The target is a SnoaL-like domain-containing protein: MTERTSAHEQVAGWVERYQAAWTSNRPEDIRALFTPEARYETRPGDPSPWLGHDGIVEGWLEARDEPADWTFTWELLGADGDTAFVQGVTTYLGDRPTYDNLWVIRFDGEGRASSFTEWFMERT

The starting design is a 70-residue minibinder: SERARIRAELEELVREIEPYDPAAAAVFAHLIRVIPPEGLRSLAEFMRLFLRFLRENPTYLSPRERARAR

Backbone model:
């Protein structure tokens, strides 16, 4: 029947866990999303990526959002092999901009990201 | 067709982005190949937003420029 999680199911599970970590900001929740040597970029070719569990946790906590300040909606744009492309919209309380996102997630086959690009642009 | 016109626009956007950011252009080129038709307009809007950003922020380093700036 399904020898592997469908691309949509894999992405949905990962994004759900991402949003849970975004709410909790617990290091263990953040690490669980990524392989130990994962690369987290905020655009393709990011000059200052967060690298590995320690780099990702440190960067995430420095940049963290407070729970309840944000909402995120998303859809799968496409997938090819282990790579998924997700379009999303981040909305914040107050006068912060809305962001259009293109997420690029490369999976390790166990539901963790080995590479993640959280590519966001301020909506104008 | 309308879909063909949008795909042609996406390919032109890739060509316009590439000199600024070859890594981003490669990601968009990949996505254009796998994206279902209903996503084409949304992708075009994101790519136009990104191209405008690149034009307004000339200090945004490409991968080559980043390697030289270390």
């Amino acid at each position: 029947m399904t020898e592997r999680t469908s691309a949509h199911e894999q992405v949905a599970g990962w994004v759900e866990r991402y949003q849970a970590a975004w709410t909790s900001n617990r290091p263990e929740d953040i690490r669980a999303l990524f392989t130990p040597e994962a690369r987290y970029e905020t655009r393709p070719g990011d000059p200052s990526p967060w690298l590995g569990h320690d780099g990702i946790v440190e960067g995430w906590l420095e940049a963290r959002d407070e729970p309840a300040d944000w909402t995120f909606t998303w859809e799968l744009l496409g997938a090819d092999g282990d790579t998924a492309f997700v379009q999303g919209v981040t909305t914040y309380l107050g006068d912060r901009p809305t962001y259009d996102n293109l997420w690029v997630i490369r999976f390790d086959g166990e539901g963790r990201a080995s590479s993640f690009t959280e590519w966001f642009m301020e909506r104008t | 067709s309308e879909r063909a016109r949008i795909r042609a626009e996406l390919e032109e956007l890739v060509r316009e982005i590439e000199p600024y950011d070859p890594a981003a252009a490669a990601v968009f080129a990949h996505l254009i190949r796998v994206i279902p038709p209903e996503g084409l307009r949304s992708l075009a809007e994101f790519m136009r937003l990104f191209l405008r950003f690149l034009r307004e922020n000339p200090t945004y380093l490409s991968p080559r420029e980043r390697a030289r700036a270390r």

The site is a face of the target's β-sheet and the loops around it. Target residues L77, F85, L102, W119 and M121 form a hydrophobic surface, bordered by P44 and by polar residues such as R43, D80 and T124. The binder lays two helices across it. Helix 2 runs from the target's P44 and W119 toward F85 and D80, while helix 3 covers the region around D100 and M121.

All structures and binding outcomes here are computed predictions, not measurements. Each mutant is compared with its parent, the best design up to that point, and a mutation is carried forward only if it improves on that parent.

## Position 49, L to V

L to V at position 49 on the binder leaves predicted binding about level with the parent. This helix 3 leucine rests on the target's D100 and M121, and the shorter valine reaches only M121. The D100 contact seems to count for little, and the parent stays.

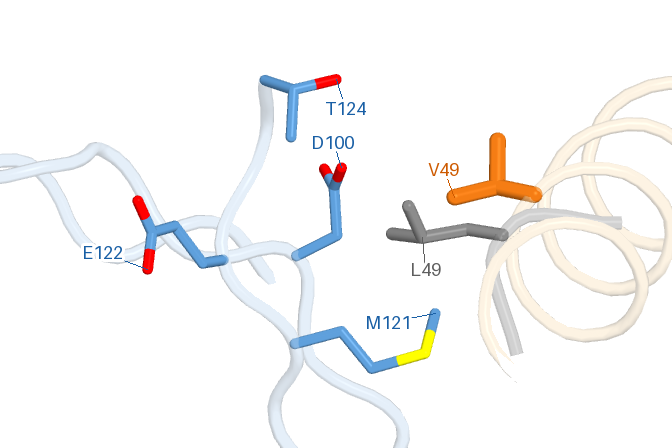
L to V at position 49 near target D100 and M121, with the old side chain gray, the new one orange and target residues blue. Throughout, dashed lines are the polar contacts of just the one model drawn; the text follows the consensus of the predictions, so the two can differ.

## Position 27, V to N

If V to N at position 27 is made, binding is expected to be far poorer. The valine, on helix 2, sits against the target's P44 and W119, whereas the mutant cannot be placed reliably. Those two rings probably need a nonpolar partner of the right shape.

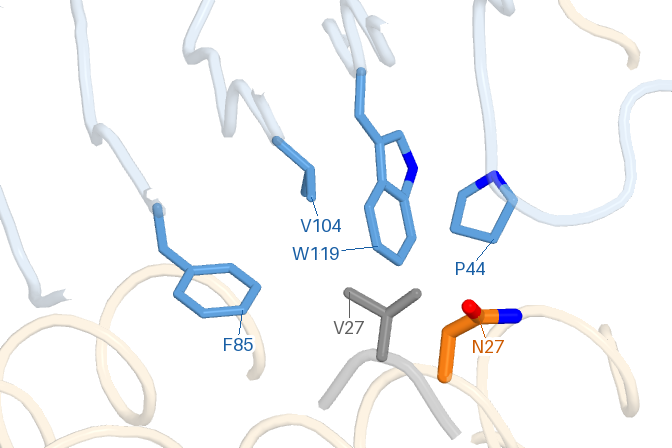
V to N at position 27, with target P44, F85, V104 and W119.

## Position 39, G to F

Against the parent, G to F at position 39 is predicted to make a better binder. The helix 3 glycine only grazes the target's L77, while phenylalanine packs against it, plausibly burying more hydrophobic surface. Elsewhere, binder P63 and R64 meet target F120 and W50 respectively, and binder Y60 loses its hydrogen bond to target R43. This mutant becomes the parent.

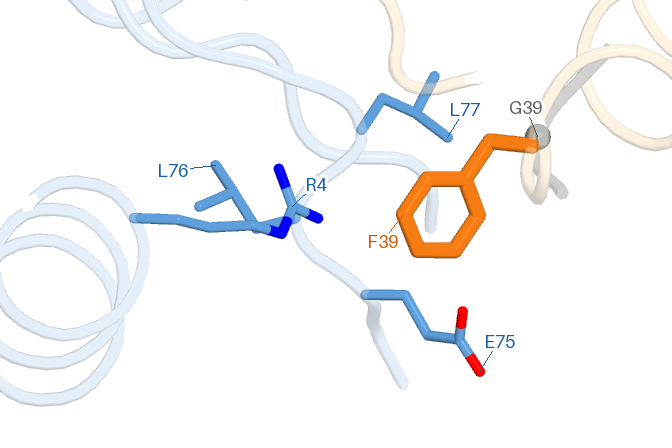
G to F at position 39, with target E75, L76 and L77.

## Position 39, F to Y

F to Y at position 39 brings predicted binding down from the new parent. Tyrosine keeps the contact with target L77 and adds packing and a hydrogen bond to E75, while binder R64 leaves target W50. The new bond may not repay the cost of taking water from the hydroxyl and carboxylate. Phenylalanine stays.

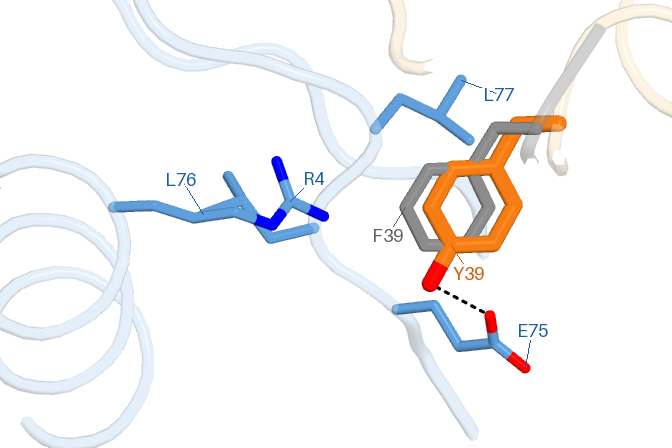
F to Y at position 39, with target E75, L76 and L77.

## Position 31, L to W

If we change L to W at position 31, binding is predicted to be much weaker. This helix 2 leucine nestles among the target's L77, F85 and L102, and with tryptophan no convincing complex emerges. I suspect the hollow is closely matched to leucine and cannot take an indole.

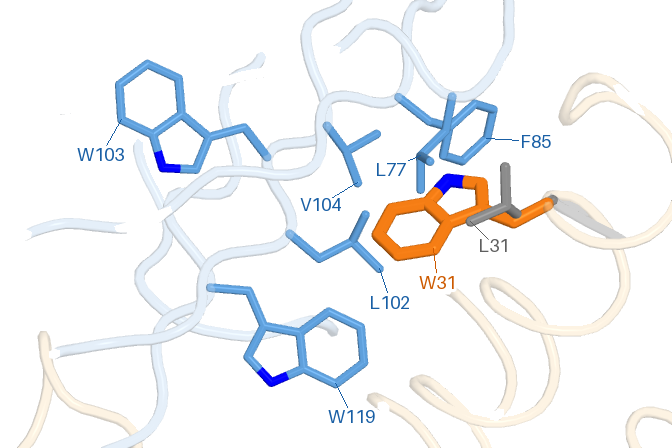
L to W at position 31, laid onto the parent's pose, with target L77, F85 and L102.

## Position 23, A to G

Relative to the parent, A to G at position 23 is predicted to give a poorer binder. The alanine methyl rests on the target's P44, which glycine hardly reaches. The lost packing may be the cause, though glycine could also loosen helix 2.

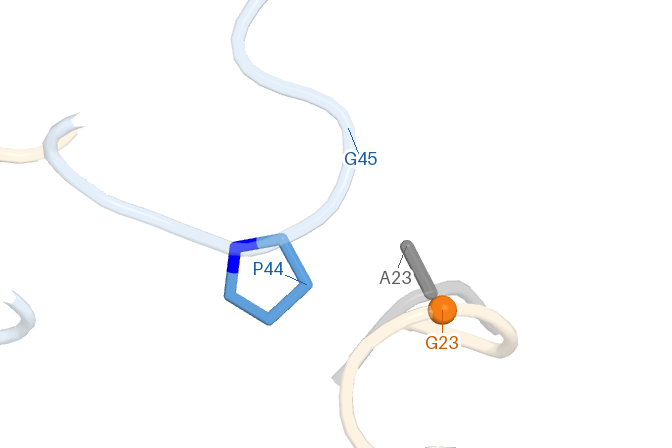
A to G at position 23, with target P44 and G45.

## Position 31, L to F

L to F at position 31 sends predicted binding far below the parent's. Leucine's packing against target L77, F85 and L102 gives way to an uncertain placement of the whole binder. Phenylalanine is amply hydrophobic, so its larger, flatter shape is the likelier problem.

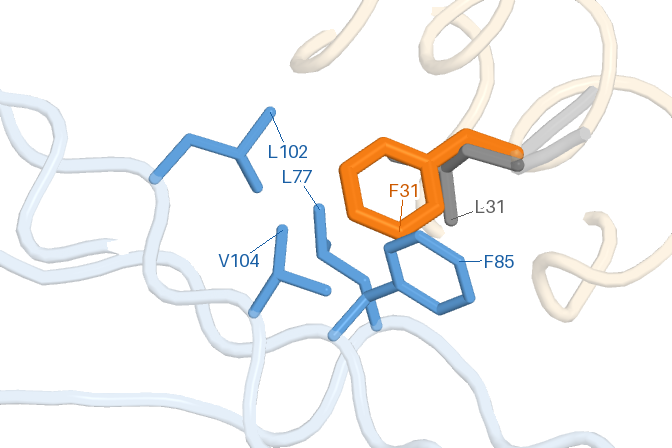
L to F at position 31, laid onto the parent's pose, with target L77, F85, L102 and V104.

## Position 24, A to V

If A to V at position 24 is made, binding is expected to fall sharply. The helix 2 alanine lies against the target's W119, and the valine mutant has no dependable docked arrangement. There is probably room for little more than a methyl between helix and indole.

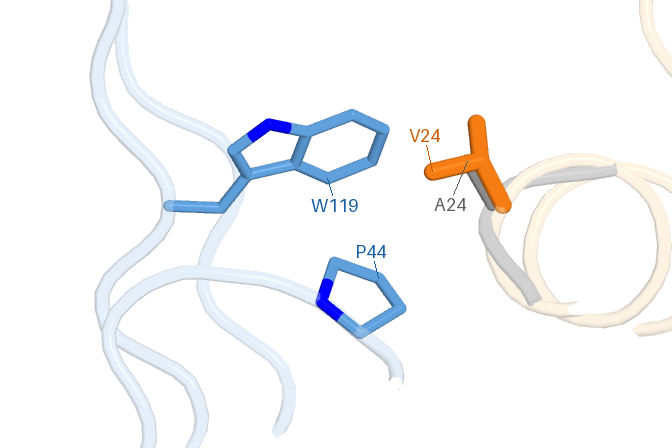
A to V at position 24, with target P44 and W119.

## Position 28, F to Q

Against the parent, F to Q at position 28 is predicted to weaken the binder. This helix 2 phenylalanine spans target L102 and W119. Glutamine keeps only W119, and although binder A24 picks up target P44, that apparently does not make up for the lost hydrophobic cover.

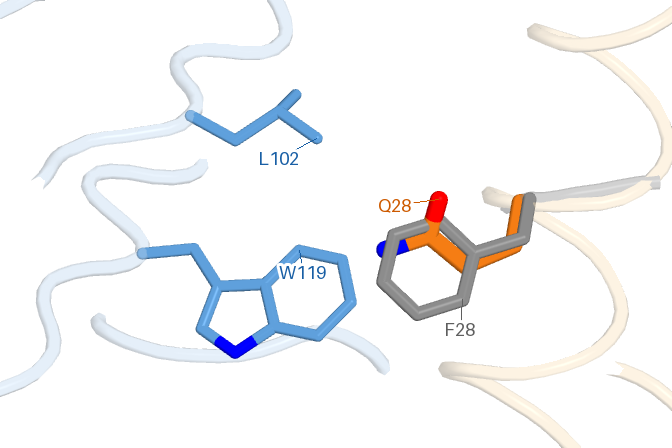
F to Q at position 28, with target L102 and W119.

## Position 50, F to Y

F to Y at position 50 raises predicted binding above the parent's. Either ring, projecting from helix 3, lies against target W119 and M121, so the local contacts do not explain the gain. Binder Y60 regains its hydrogen bond to target R43, while binder L49, P63 and R64 lose their respective contacts with target D100, F120 and W50. The parent now carries F39 and Y50.

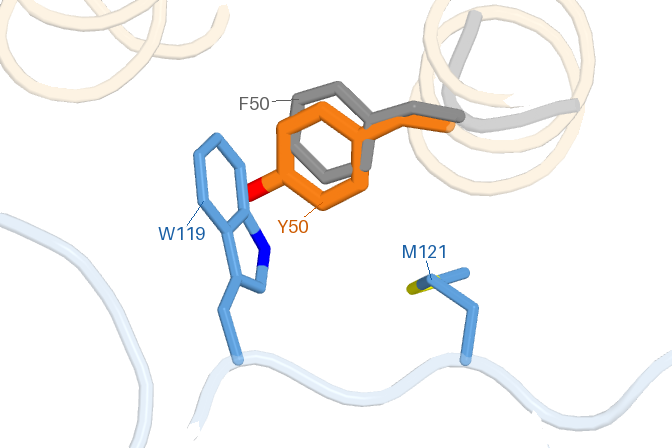
F to Y at position 50, with target W119 and M121.

## Position 60, Y to E

If we change Y to E at position 60, predicted binding is comparable. This loop tyrosine packs against target R43 and hydrogen bonds to it, whereas glutamate finds no lasting partner despite its complementary charge. Binder R70 gains hydrogen bonds with target Y18 and Y92, the latter involving backbone, and binder R66 approaches the like-charged target R43. These shifts may offset one another, and the parent is unchanged.

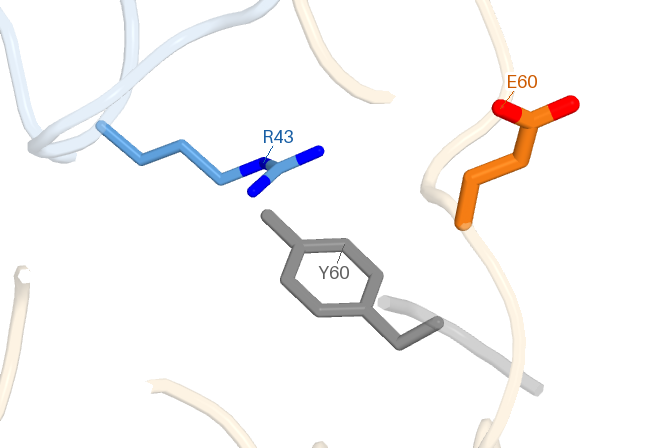
Y to E at position 60, with target R43.

## Position 34, V to N

Compared with the parent, V to N at position 34 is predicted to make a far poorer binder. At the end of helix 2, valine covers target G78, D80 and F85, but asparagine merely brushes D80. Binder L31 also loses target L77, while binder I35 gains it and binder L49 regains target D100. A polar amide here seems to unsettle the neighboring hydrophobic packing.

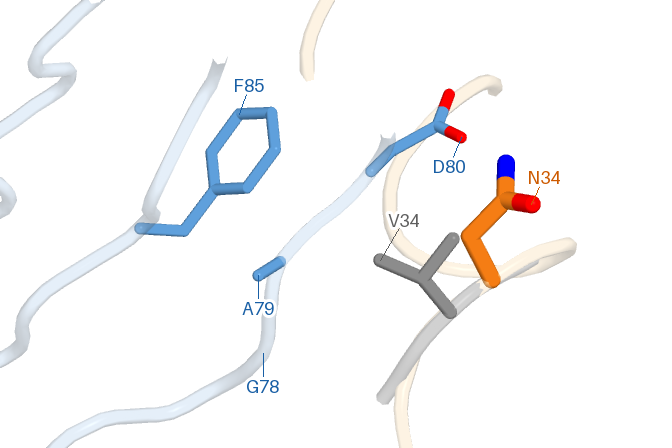
V to N at position 34, with target G78, D80 and F85.

## Position 27, V to A

V to A at position 27 takes predicted binding steeply down. Valine bridges target P44 and W119, and with alanine the binder's position becomes uncertain. Alanine is nonpolar and favors helices, which suggests that valine's bulk is part of what the site needs.

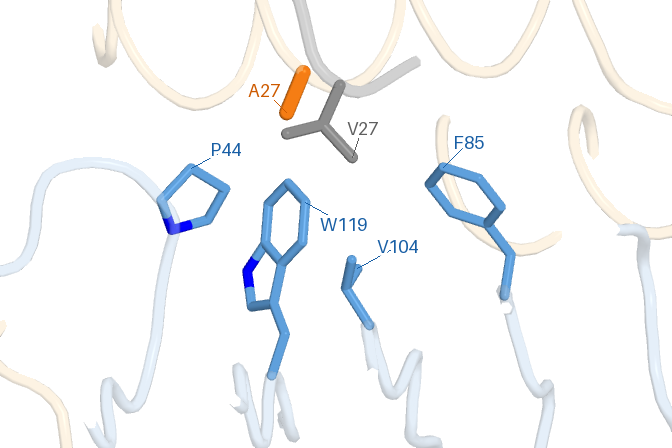
V to A at position 27, with target P44, F85, V104 and W119.

## Position 24, A to D

If A to D at position 24 is made, binding is expected to be much poorer. No trustworthy interface replaces the one in which alanine meets target W119. Like valine, aspartate is probably too large, and it would also press a charge against the indole.

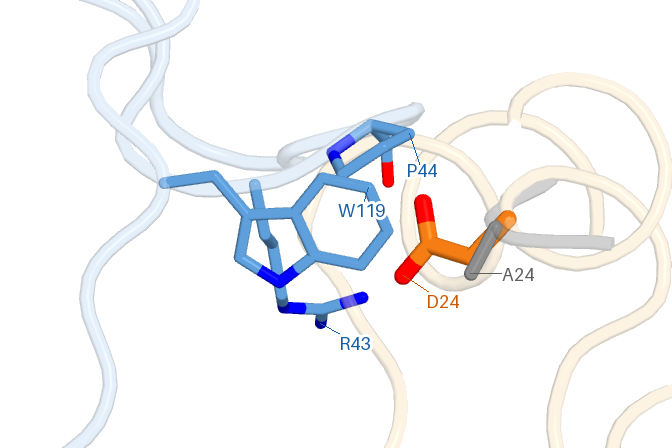
A to D at position 24, laid onto the parent's pose, with target R43, P44 and W119.

## Position 27, V to S

Against the parent, V to S at position 27 is predicted to leave the binder far weaker. Again the complex is poorly defined without valine on target P44 and W119. Taken with asparagine and alanine, the small, polar serine suggests that both volume and hydrophobicity matter here.

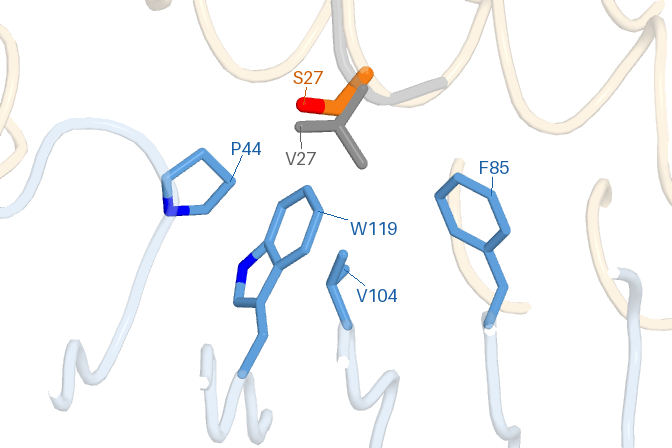
V to S at position 27, laid onto the parent's pose, with target P44 and W119.

## Position 50, Y to M

Y to M at position 50 puts predicted binding far below the parent's. Methionine touches target W119 and M121 just as tyrosine does, so the contacts alone do not account for the drop. Since phenylalanine also serves, a broad, rigid ring may support this surface better than a flexible chain.

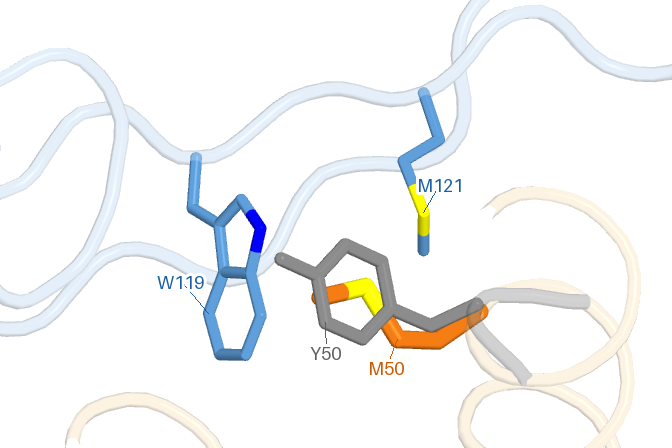
Y to M at position 50, with target W119 and M121.

## Position 31, L to Q

If we change L to Q at position 31, binding is predicted to be far worse. Where leucine sits among target L77, F85 and L102, glutamine yields no credible binding mode. It is close to leucine in size, so the likely penalty is burying an amide among nonpolar groups.

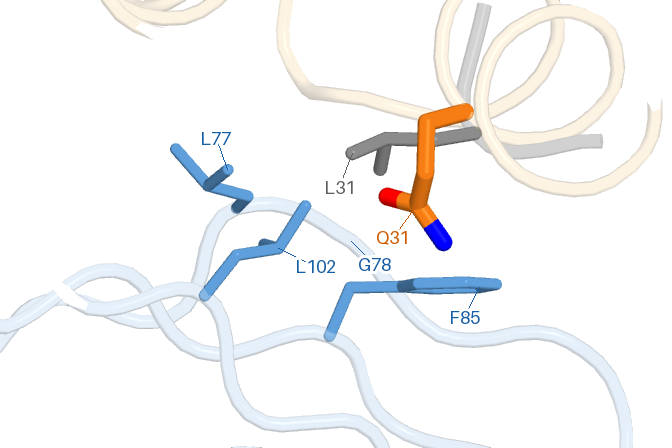
L to Q at position 31, laid onto the parent's pose, with target L77, F85 and L102.

## Position 53, F to K

Relative to the parent, F to K at position 53 is predicted to give a better binder. On helix 3, lysine keeps phenylalanine's packing against target M121 and adds hydrogen bonds to the backbone of E122 and T124. A hydrocarbon stem with an amine tip seems well suited to this edge of the site. Binder L49 gains contacts with target D100 and R123, binder R52 hydrogen bonds to the backbone of R123, and binder Y60 loses its bond to target R43. The mutation is kept.

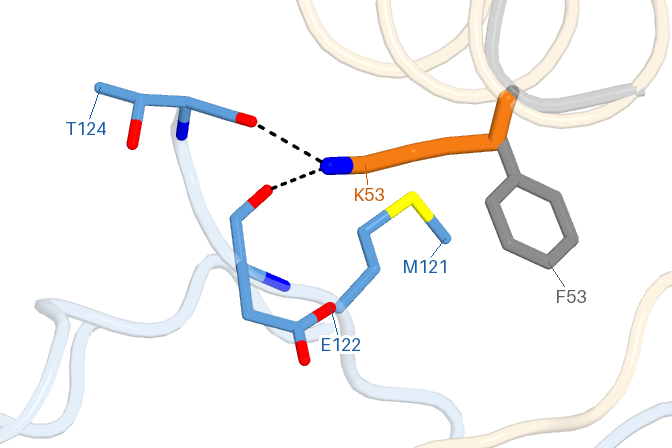
F to K at position 53, with target M121, E122 and T124.

## The best design

The best of the series combines G to F at position 39, F to Y at position 50 and F to K at position 53. It is predicted to bind far better than the start, with a confidently modelled interface.

Its sequence is: SERARIRAELEELVREIEPYDPAAAAVFAHLIRVIPPEFLRSLAEFMRLYLRKLRENPTYLSPRERARAR

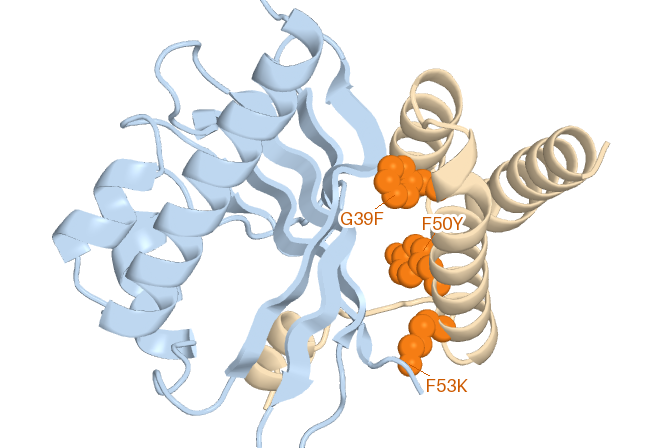
The whole final complex, with the target pale blue, the binder pale orange and side chains that differ from the start as orange spheres.

## What this target wants

The predictions favor a closely fitted nonpolar face on helix 2. Binder A23 and A24 put methyl groups against target P44 and W119 respectively, and binder V27 bridges the two. Binder F28 spans target L102 and W119, binder L31 fills the space among target L77, F85 and L102, and binder V34 extends the cover over F85.

On helix 3, they favor phenylalanine at position 39 against target L77, an aromatic ring at 50, preferably tyrosine, over target W119 and M121, and lysine at 53 to reach the target's C-terminal backbone. Binder F46 packs in the middle of the site and binder H30 hydrogen bonds to target D80, but neither is varied. The same goes for binder residues 62 to 66, whose final contacts include salt bridges to target R43, E118 and E122. Positions 49 and 60 each tolerate the one substitution tried.

The changes to avoid, on these predictions, are polar side chains at binder positions 27, 28, 31 and 34, added bulk at 24 or 31, and smaller residues at 23 or 27. Tyrosine at 39 and methionine at 50 are also disfavored, even though they keep or add local contacts.